Antibody mutations at a helical face of a SpoIIAA-like protein

The surface covered by the starting antibody Fv is a largely helical face of a SpoIIAA-like protein from Pseudomonadota, extending to a neighbouring loop and strand. It mixes nonpolar side chains with acidic and basic ones.

Target sequence: MPVHWTISHPTRLVVAVAKDEVSIQDIEQYFAGVTAGGAMSYRKIFEIAATARGLDPAGLEKLGARLLYYAQHGQVGPVAIVAPTDESYAQAEIFAKAAKVRRPLAIFREMHEARHWLDAQPVEQPAKS

Starting design: VH: QVQLLQSGAELVRPGSSVKISCKASGYNLRKQYMHWVKQRPGQGLEWIGQIFPFFNYAHYNGNFRDKATLTADKSSSTAYMHLSSLTSEDSAVYFCAREYNVVIPEVYWGQGTLVTVSA VL: DIQMTQSPASLSVSVGETVTITCRASENLYDNIIWYQQKQGKSPQLLVYAADNLSDGVPSRFSGSGSGTQYSLKINSLQSEDFGSYYCQHDFGTPTTFGAGTKLEIK

This is the structural model for those sequences.
């Protein structure tokens, strides 16, 4: 599986890694899996491994836009994207711009930065009707 | 501290072309879309298109697809707009604009470049 | 493409008055709308993003509101520096079209 994720219910945390040959469909399966697991409102770390390939700009843009579709069924929790290379960072920026869902989002080069940022996030999101 | 500095005013003849530059500078500049906007004298703002410099990935307003070509040098933080087959309708101020932060947008605008097409 | 209908096109008002400018989109924007102020001869400046978030440094007399296809910018107790042009722009896909603008003039 090019995208692997784990859901921790006790800590309300999802950790995912995309590596090697990654398709947009693989990431959409991740969205669906997190939704089916009842973890869409959890805090999330998504790492784009340095070995990840296949994430083109147009696909990432479409993927970001589709996140709104998944968010229609409940609140979406904060996400930290770990993007260690210049290319993965730029890919994360395209996705983040297209993902028009109201939630905290940040992009980091290293995992420890992402974990620190998530620990500092507010417990509740501001309500919007 | 993000600054967008555009190239200077252009006075050109009909049928010619012009290339406008927009250089982004500043501490911790993040890679994001550079936008281009047209404003004719006394008129509103018209979105021309956007380019993501790292990938040279561009989108255009359909009204400008045959008029404007967007390019960028991903290493220099400079974006370019080429306008072809100029007519008096192309006389305008052209702005570049860039978002600094994807979560809380801080939109920075260039000073504008006046293009005058003199028949 | 998403069409943006901005009204009024112009407004003549006095200092101290309250002004409301509206934008209607041809489809749901999910609050992805931006408001700009442009003074004559200057570049546009960000006022409001995501429908109701005031940009840093913008006076609290400005506010944004709305949802779905209808959004508004409100200026309470107008000041002399508030005269100029105002534009909405959607930020929900490309092309990211602008409203036609509202020119705010001294009465």

All structures and binding outcomes here are computed predictions, and none is an experimental measurement. The prefixes H: and L: mark the binder's heavy and light chains, and unprefixed residues belong to the target. Numbering is sequential along each chain. Each candidate is built on and compared with the template, the best design so far.

H:R30T/H:Q32N/H:F52R/H:V103A is predicted to diminish binding greatly. In the template, H:R30 bonds to Y89 and E93, H:Q32 to the E93 backbone, and H:V103 rests on L105, while H:F52 covers A90, E93 and I94. The candidate cannot be placed reliably, so its contacts are unknown. Arginine may suit the largely nonpolar site of H:F52 poorly.

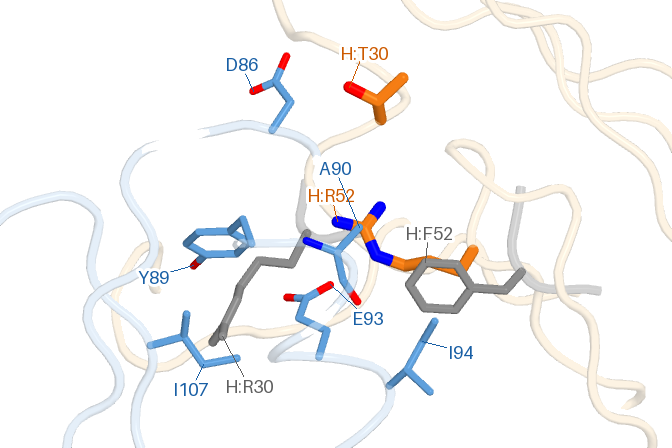
H:F52R and H:R30T near Y89, A90, E93 and I94, with old side chains gray, new ones orange and target residues blue. Throughout, dashed lines are the polar contacts of just the one model drawn; some don't hold up in repeat predictions, and the text doesn't count them.

H:F54L/L:N32D is predicted to impair binding. The CDR-H2 ring of H:F54 lies across D86, E87 and A90, which leucine hardly reaches. L:D32 gains a salt bridge to K100, but L:D91 loses its own, so the added charge may do little to offset the lost packing.

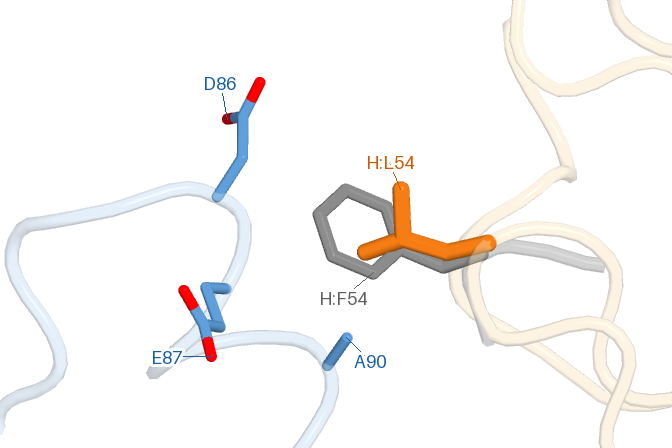
H:F54L beside D86, E87 and A90.

The candidate H:F52I/H:F54K/H:F55H/H:V103I is predicted to diminish binding. The template's CDR-H2 phenylalanines cover P57 and the helix from D86 to I94, whereas their replacements make no lasting contact. The antibody sits differently, with H:I103 against R102, suggesting that the rings help set its orientation.

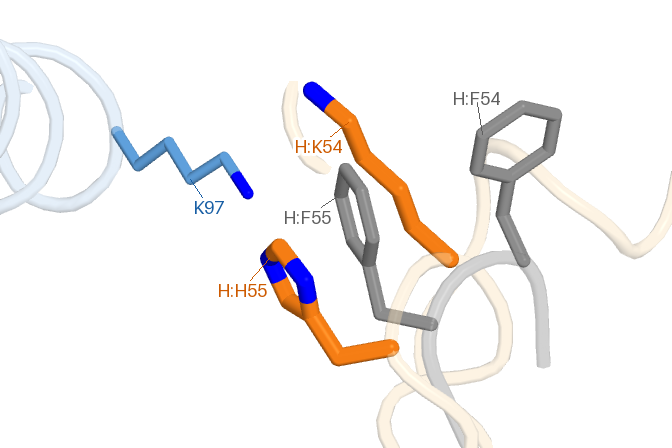
H:F55H and H:F54K with K97, the template overlaid on the candidate's pose.

H:F54G/H:F55T is predicted to impair binding severely. It removes the ring lying on D86, E87 and A90 and its neighbour, which also reaches P57, Q91 and I94. No dependable arrangement emerges, but with nothing else mutated, the result points to a need for large side chains at one or both positions.

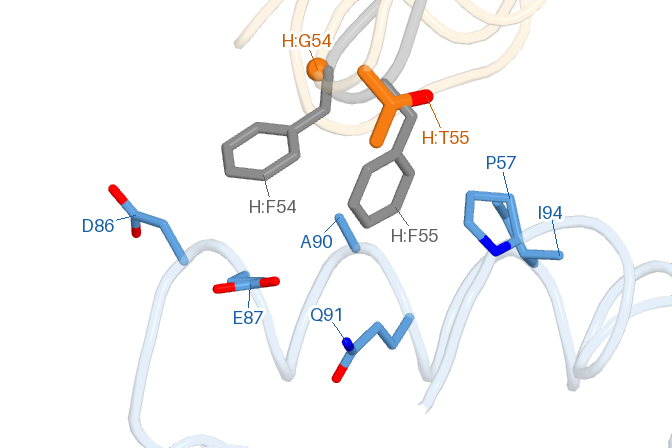
H:F55T and H:F54G overlaid on the template's pose, near P57, E87, A90 and I94.

Combining H:R30K/H:E99I is predicted to diminish binding. H:K30 only grazes D86, where arginine bonds to Y89 and E93. In CDR-H3, H:I99 makes a backbone hydrogen bond to K97 in place of glutamate's salt bridge. Either lost charge pair could contribute.

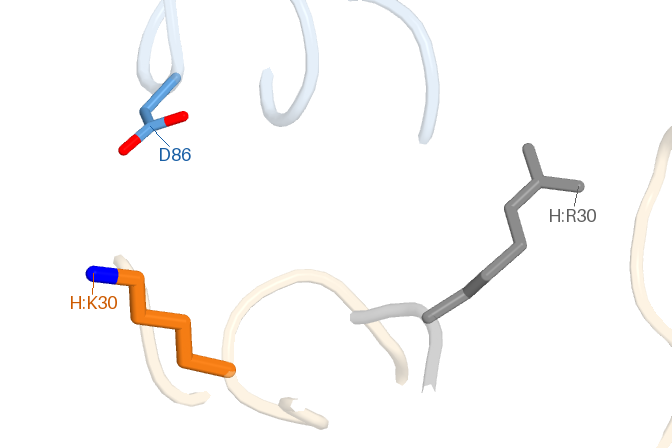
H:R30K near D86, the template overlaid on the candidate's pose.

H:F52L/H:F54M/L:D52E/L:F92R is predicted to impair binding. H:M54 retains the ring's partners, and H:L52 keeps A90 and I94 but not E93. L:E52 loses the salt bridges to R102 and K128, and L:R92 gives up close packing with L68 and K100. Its positive charge may also be unwelcome beside K97 and K100.

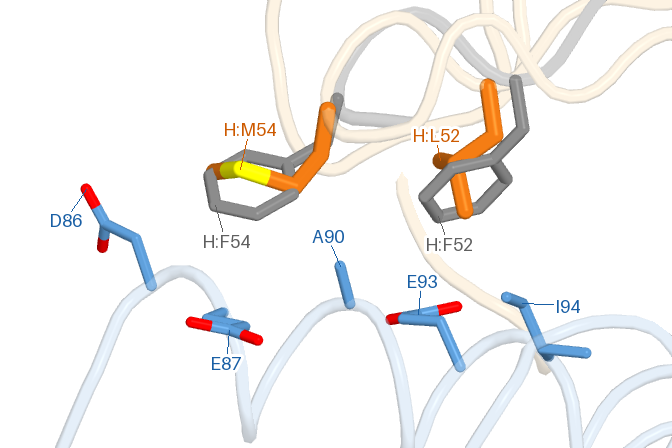
H:F54M and H:F52L along D86, E87, A90, E93 and I94.

H:F52Q/H:F55V/L:A50V/L:D91N is predicted to diminish binding sharply. It removes the rings over A90 and I94, enlarges a side chain near R102, and neutralizes the aspartate that pairs with K97 and K100. The modelled placement is too uncertain to show what replaces these contacts.

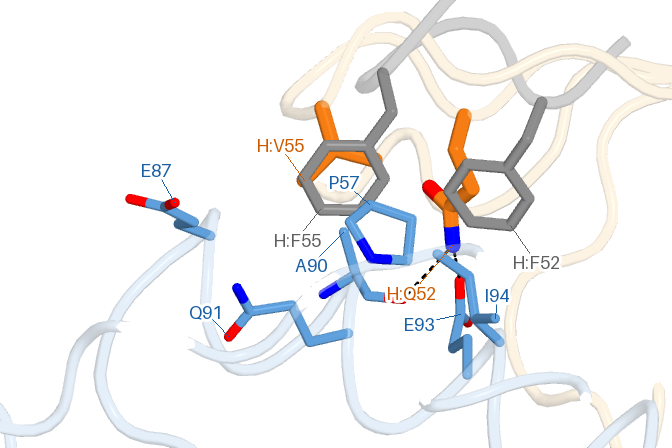
H:F55V and H:F52Q near P57, A90, Q91 and I94.

H:K31L/H:V103N is predicted to boost binding. In CDR-H1, H:K31 merely brushes E93, whereas leucine settles against D86, Y89 and A90, plausibly because its branched hydrocarbon suits the tyrosine ring and alanine methyl. H:N103 loosens the contact with L105, and L:Y30 gains a hydrogen bond to Q72. Neither mutation is tested alone, and both enter the template.

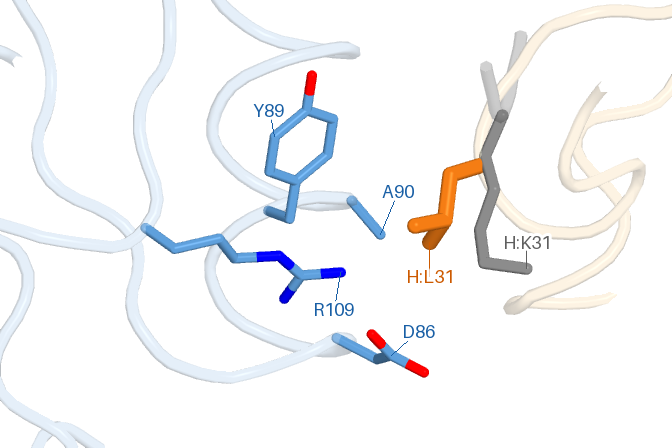
H:K31L among D86, Y89, A90 and R109.

The candidate H:F55Y/H:Y100G/H:N101T/L:T94F is predicted to improve binding. H:Y55 keeps a ring against P57 and I94 and adds a hydrogen bond to Q91. The other positions start without stable contacts. Now the H:G100 backbone bonds to K97, H:T101 skims Y89, E93 and K97, and L:F94 just reaches E61. Nearby, H:Q32 switches its hydrogen bond from E93 to K97, and the H:V102 backbone bonds to E93. Glycine may let CDR-H3 fit more closely, although the credit cannot be divided. All four mutations are carried forward.

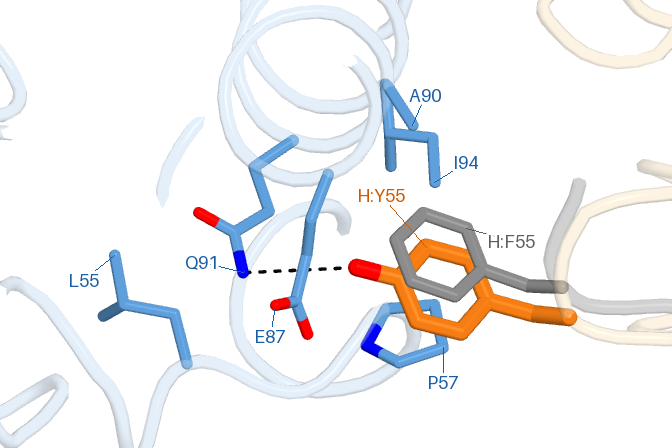
H:F55Y among P57, A90, Q91 and I94.

Against this template, H:N103Y/L:D52S is predicted to impair binding. H:N103 now lies on A106 and hydrogen bonds to the strand backbone at I107. Tyrosine keeps A106 and reaches W117 but loses that bond, while serine cannot replace the salt bridge from L:D52 to R102. A small amide may match the strand better than a ring.

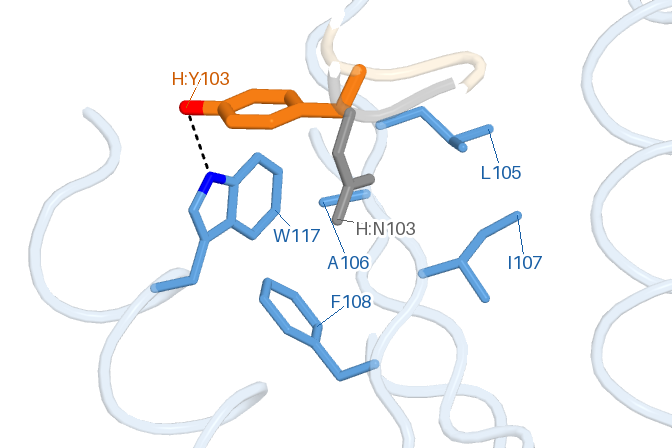
H:N103Y beside A106, I107 and W117.

H:R30N/L:D52E is predicted to leave binding essentially unchanged. The template's salt bridges from H:R30 to D86 and from L:D52 to R102 disappear, and neither replacement finds a regular partner. These pairs appear dispensable here, perhaps because water competes for them.

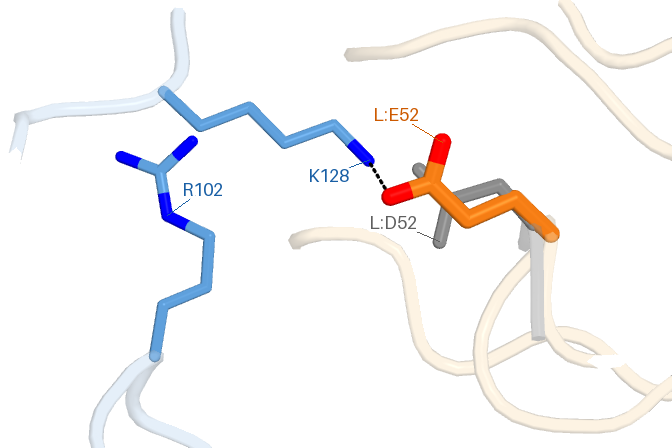
L:D52E with R102 and K128.

Introducing H:R30T/H:Q32N/H:T101G/H:N103I is predicted to diminish binding. H:T30 loses D86, the shorter H:N32 no longer bonds to K97, and H:G101 remains marginal. H:I103 still meets A106, but its side chain cannot bond to I107. Since H:R30 appears replaceable, the lost hydrogen bonds are likelier causes.

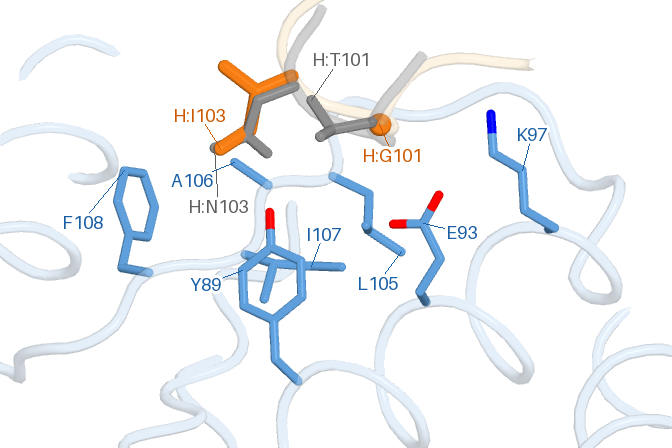
H:N103I and H:T101G near E93, K97, A106 and I107.

H:Q32N/H:Y33M/L:D31E/L:F94D is predicted to impair binding. The heavy-chain mutations remove the bond from H:Q32 to K97 and the tyrosine that links E61 and K97 through its hydroxyl and ring. L:E31 keeps aspartate's charge but not its salt bridge to R102, and L:D94 loses a faint contact with E61.

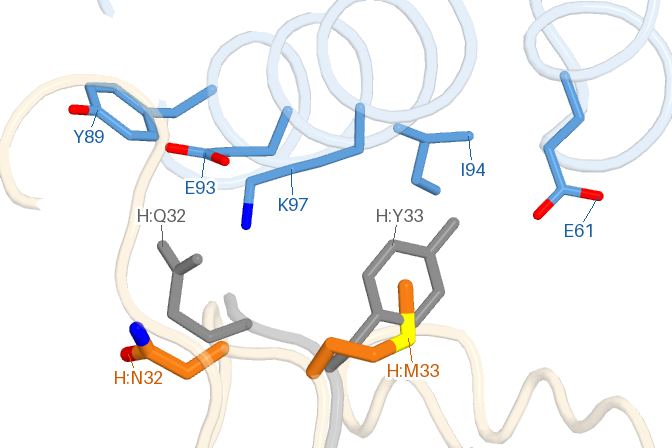
H:Y33M and H:Q32N near E61, E93 and K97.

The candidate H:L31Q/H:F54H/H:V102P/L:D91Y is predicted to diminish binding greatly. H:Q31 loses leucine's snug fit, while H:H54 keeps A90 and bonds to E87. H:P102 loses A96, K97 and the backbone bond to E93, consistent with proline's lack of an amide hydrogen. L:Y91 retains a backbone bond to K100 but forfeits the salt bridge.

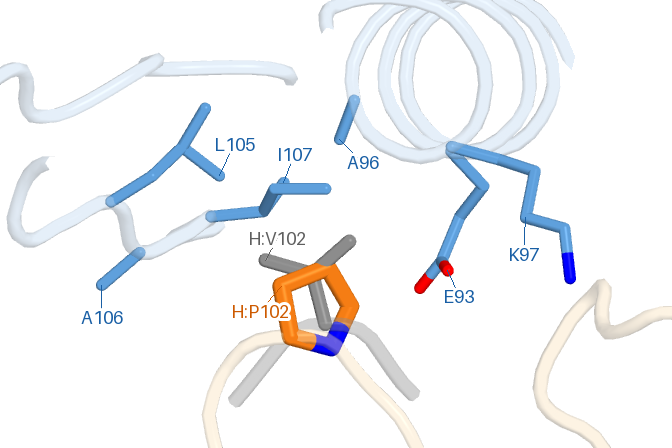
H:V102P among E93, A96, K97, L105 and I107.

H:Y33I/L:N32R/L:D91S/L:F92V is predicted to impair binding. H:I33 has no hydroxyl for E61, L:S91 releases K100, and the smaller L:V92 keeps K100 but loses L68. L:R32 trades packing against K100 for bonds to the K97 and A99 backbones, apparently too little compensation.

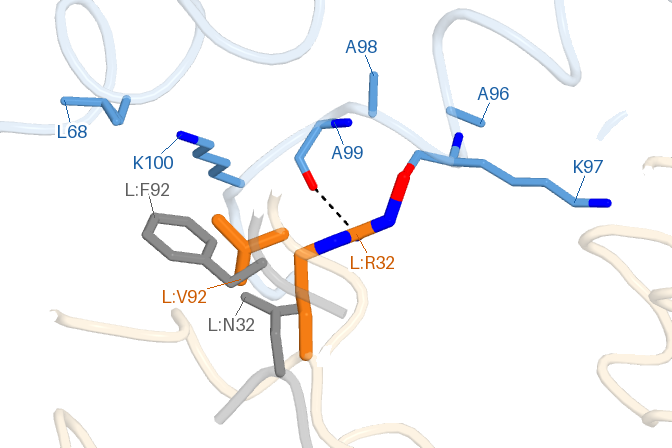
L:N32R and L:F92V near L68, K97, A99 and K100.

Together, H:N28F/H:L31K/H:F54P/L:Y30T are predicted to diminish binding. H:K31 exchanges leucine's packing for a salt bridge to D86, and H:P54 retains only A90, so less of the helix is covered. H:F28 loses a slight contact with D86, and L:T30 leaves L68 to bond to the K100 backbone.

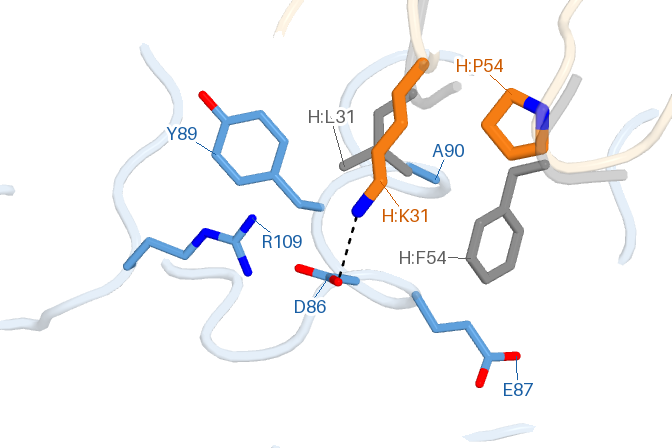
H:L31K and H:F54P beside D86, E87, Y89 and A90.

H:Y33K/H:E99Q is predicted to impair binding severely. H:Y33 bonds to E61 and lies against K97, which H:E99 holds in a salt bridge. Both replacements scarcely meet K97. Removing an acid while adding a base probably makes this site inhospitable to the target's lysine.

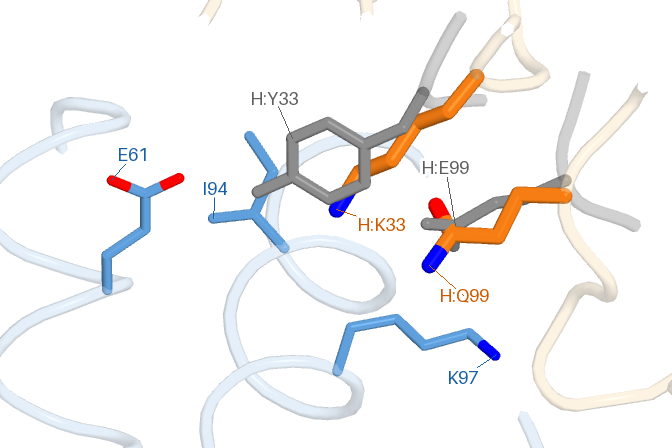
H:Y33K and H:E99Q near E61, I94 and K97.

The best design overall carries H:K31L/H:F55Y/H:Y100G/H:N101T/H:V103N/L:T94F. This set is predicted to improve binding greatly over the start, and its interface is modelled with confidence.

Final design: VH: QVQLLQSGAELVRPGSSVKISCKASGYNLRLQYMHWVKQRPGQGLEWIGQIFPFYNYAHYNGNFRDKATLTADKSSSTAYMHLSSLTSEDSAVYFCAREGTVNIPEVYWGQGTLVTVSA VL: DIQMTQSPASLSVSVGETVTITCRASENLYDNIIWYQQKQGKSPQLLVYAADNLSDGVPSRFSGSGSGTQYSLKINSLQSEDFGSYYCQHDFGFPTTFGAGTKLEIK

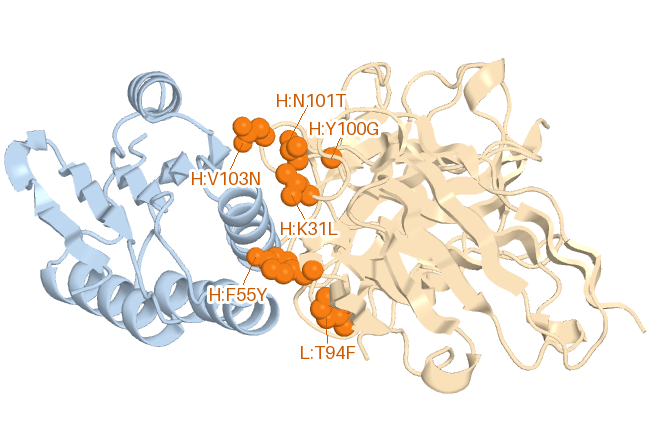
The final complex, with the target pale blue, the binder pale orange and side chains that differ from the start as orange spheres.

Although every candidate combines mutations, the predictions favor a recognizable pattern. Aromatic rings at H:52, H:54 and H:55, with leucine at H:31, cover P57 and the helix from D86 to I94. Tyrosine at H:33 links E61 to K97, and the unvaried H:Y57 and H:H59 also engage E61. Acids at H:99 and L:91 meet K97 and K100, while rings at L:30 and L:92 cover L68. In CDR-H3, the favored combination is glycine at H:100, valine with a free backbone amide at H:102, and asparagine facing the strand at H:103.

The predictions tolerate losing the salt bridges of H:R30 and L:D52. They disfavor combinations that shrink the CDR-H2 rings, remove the acids facing K97 and K100, add positive charge beside those lysines, or place proline at H:102.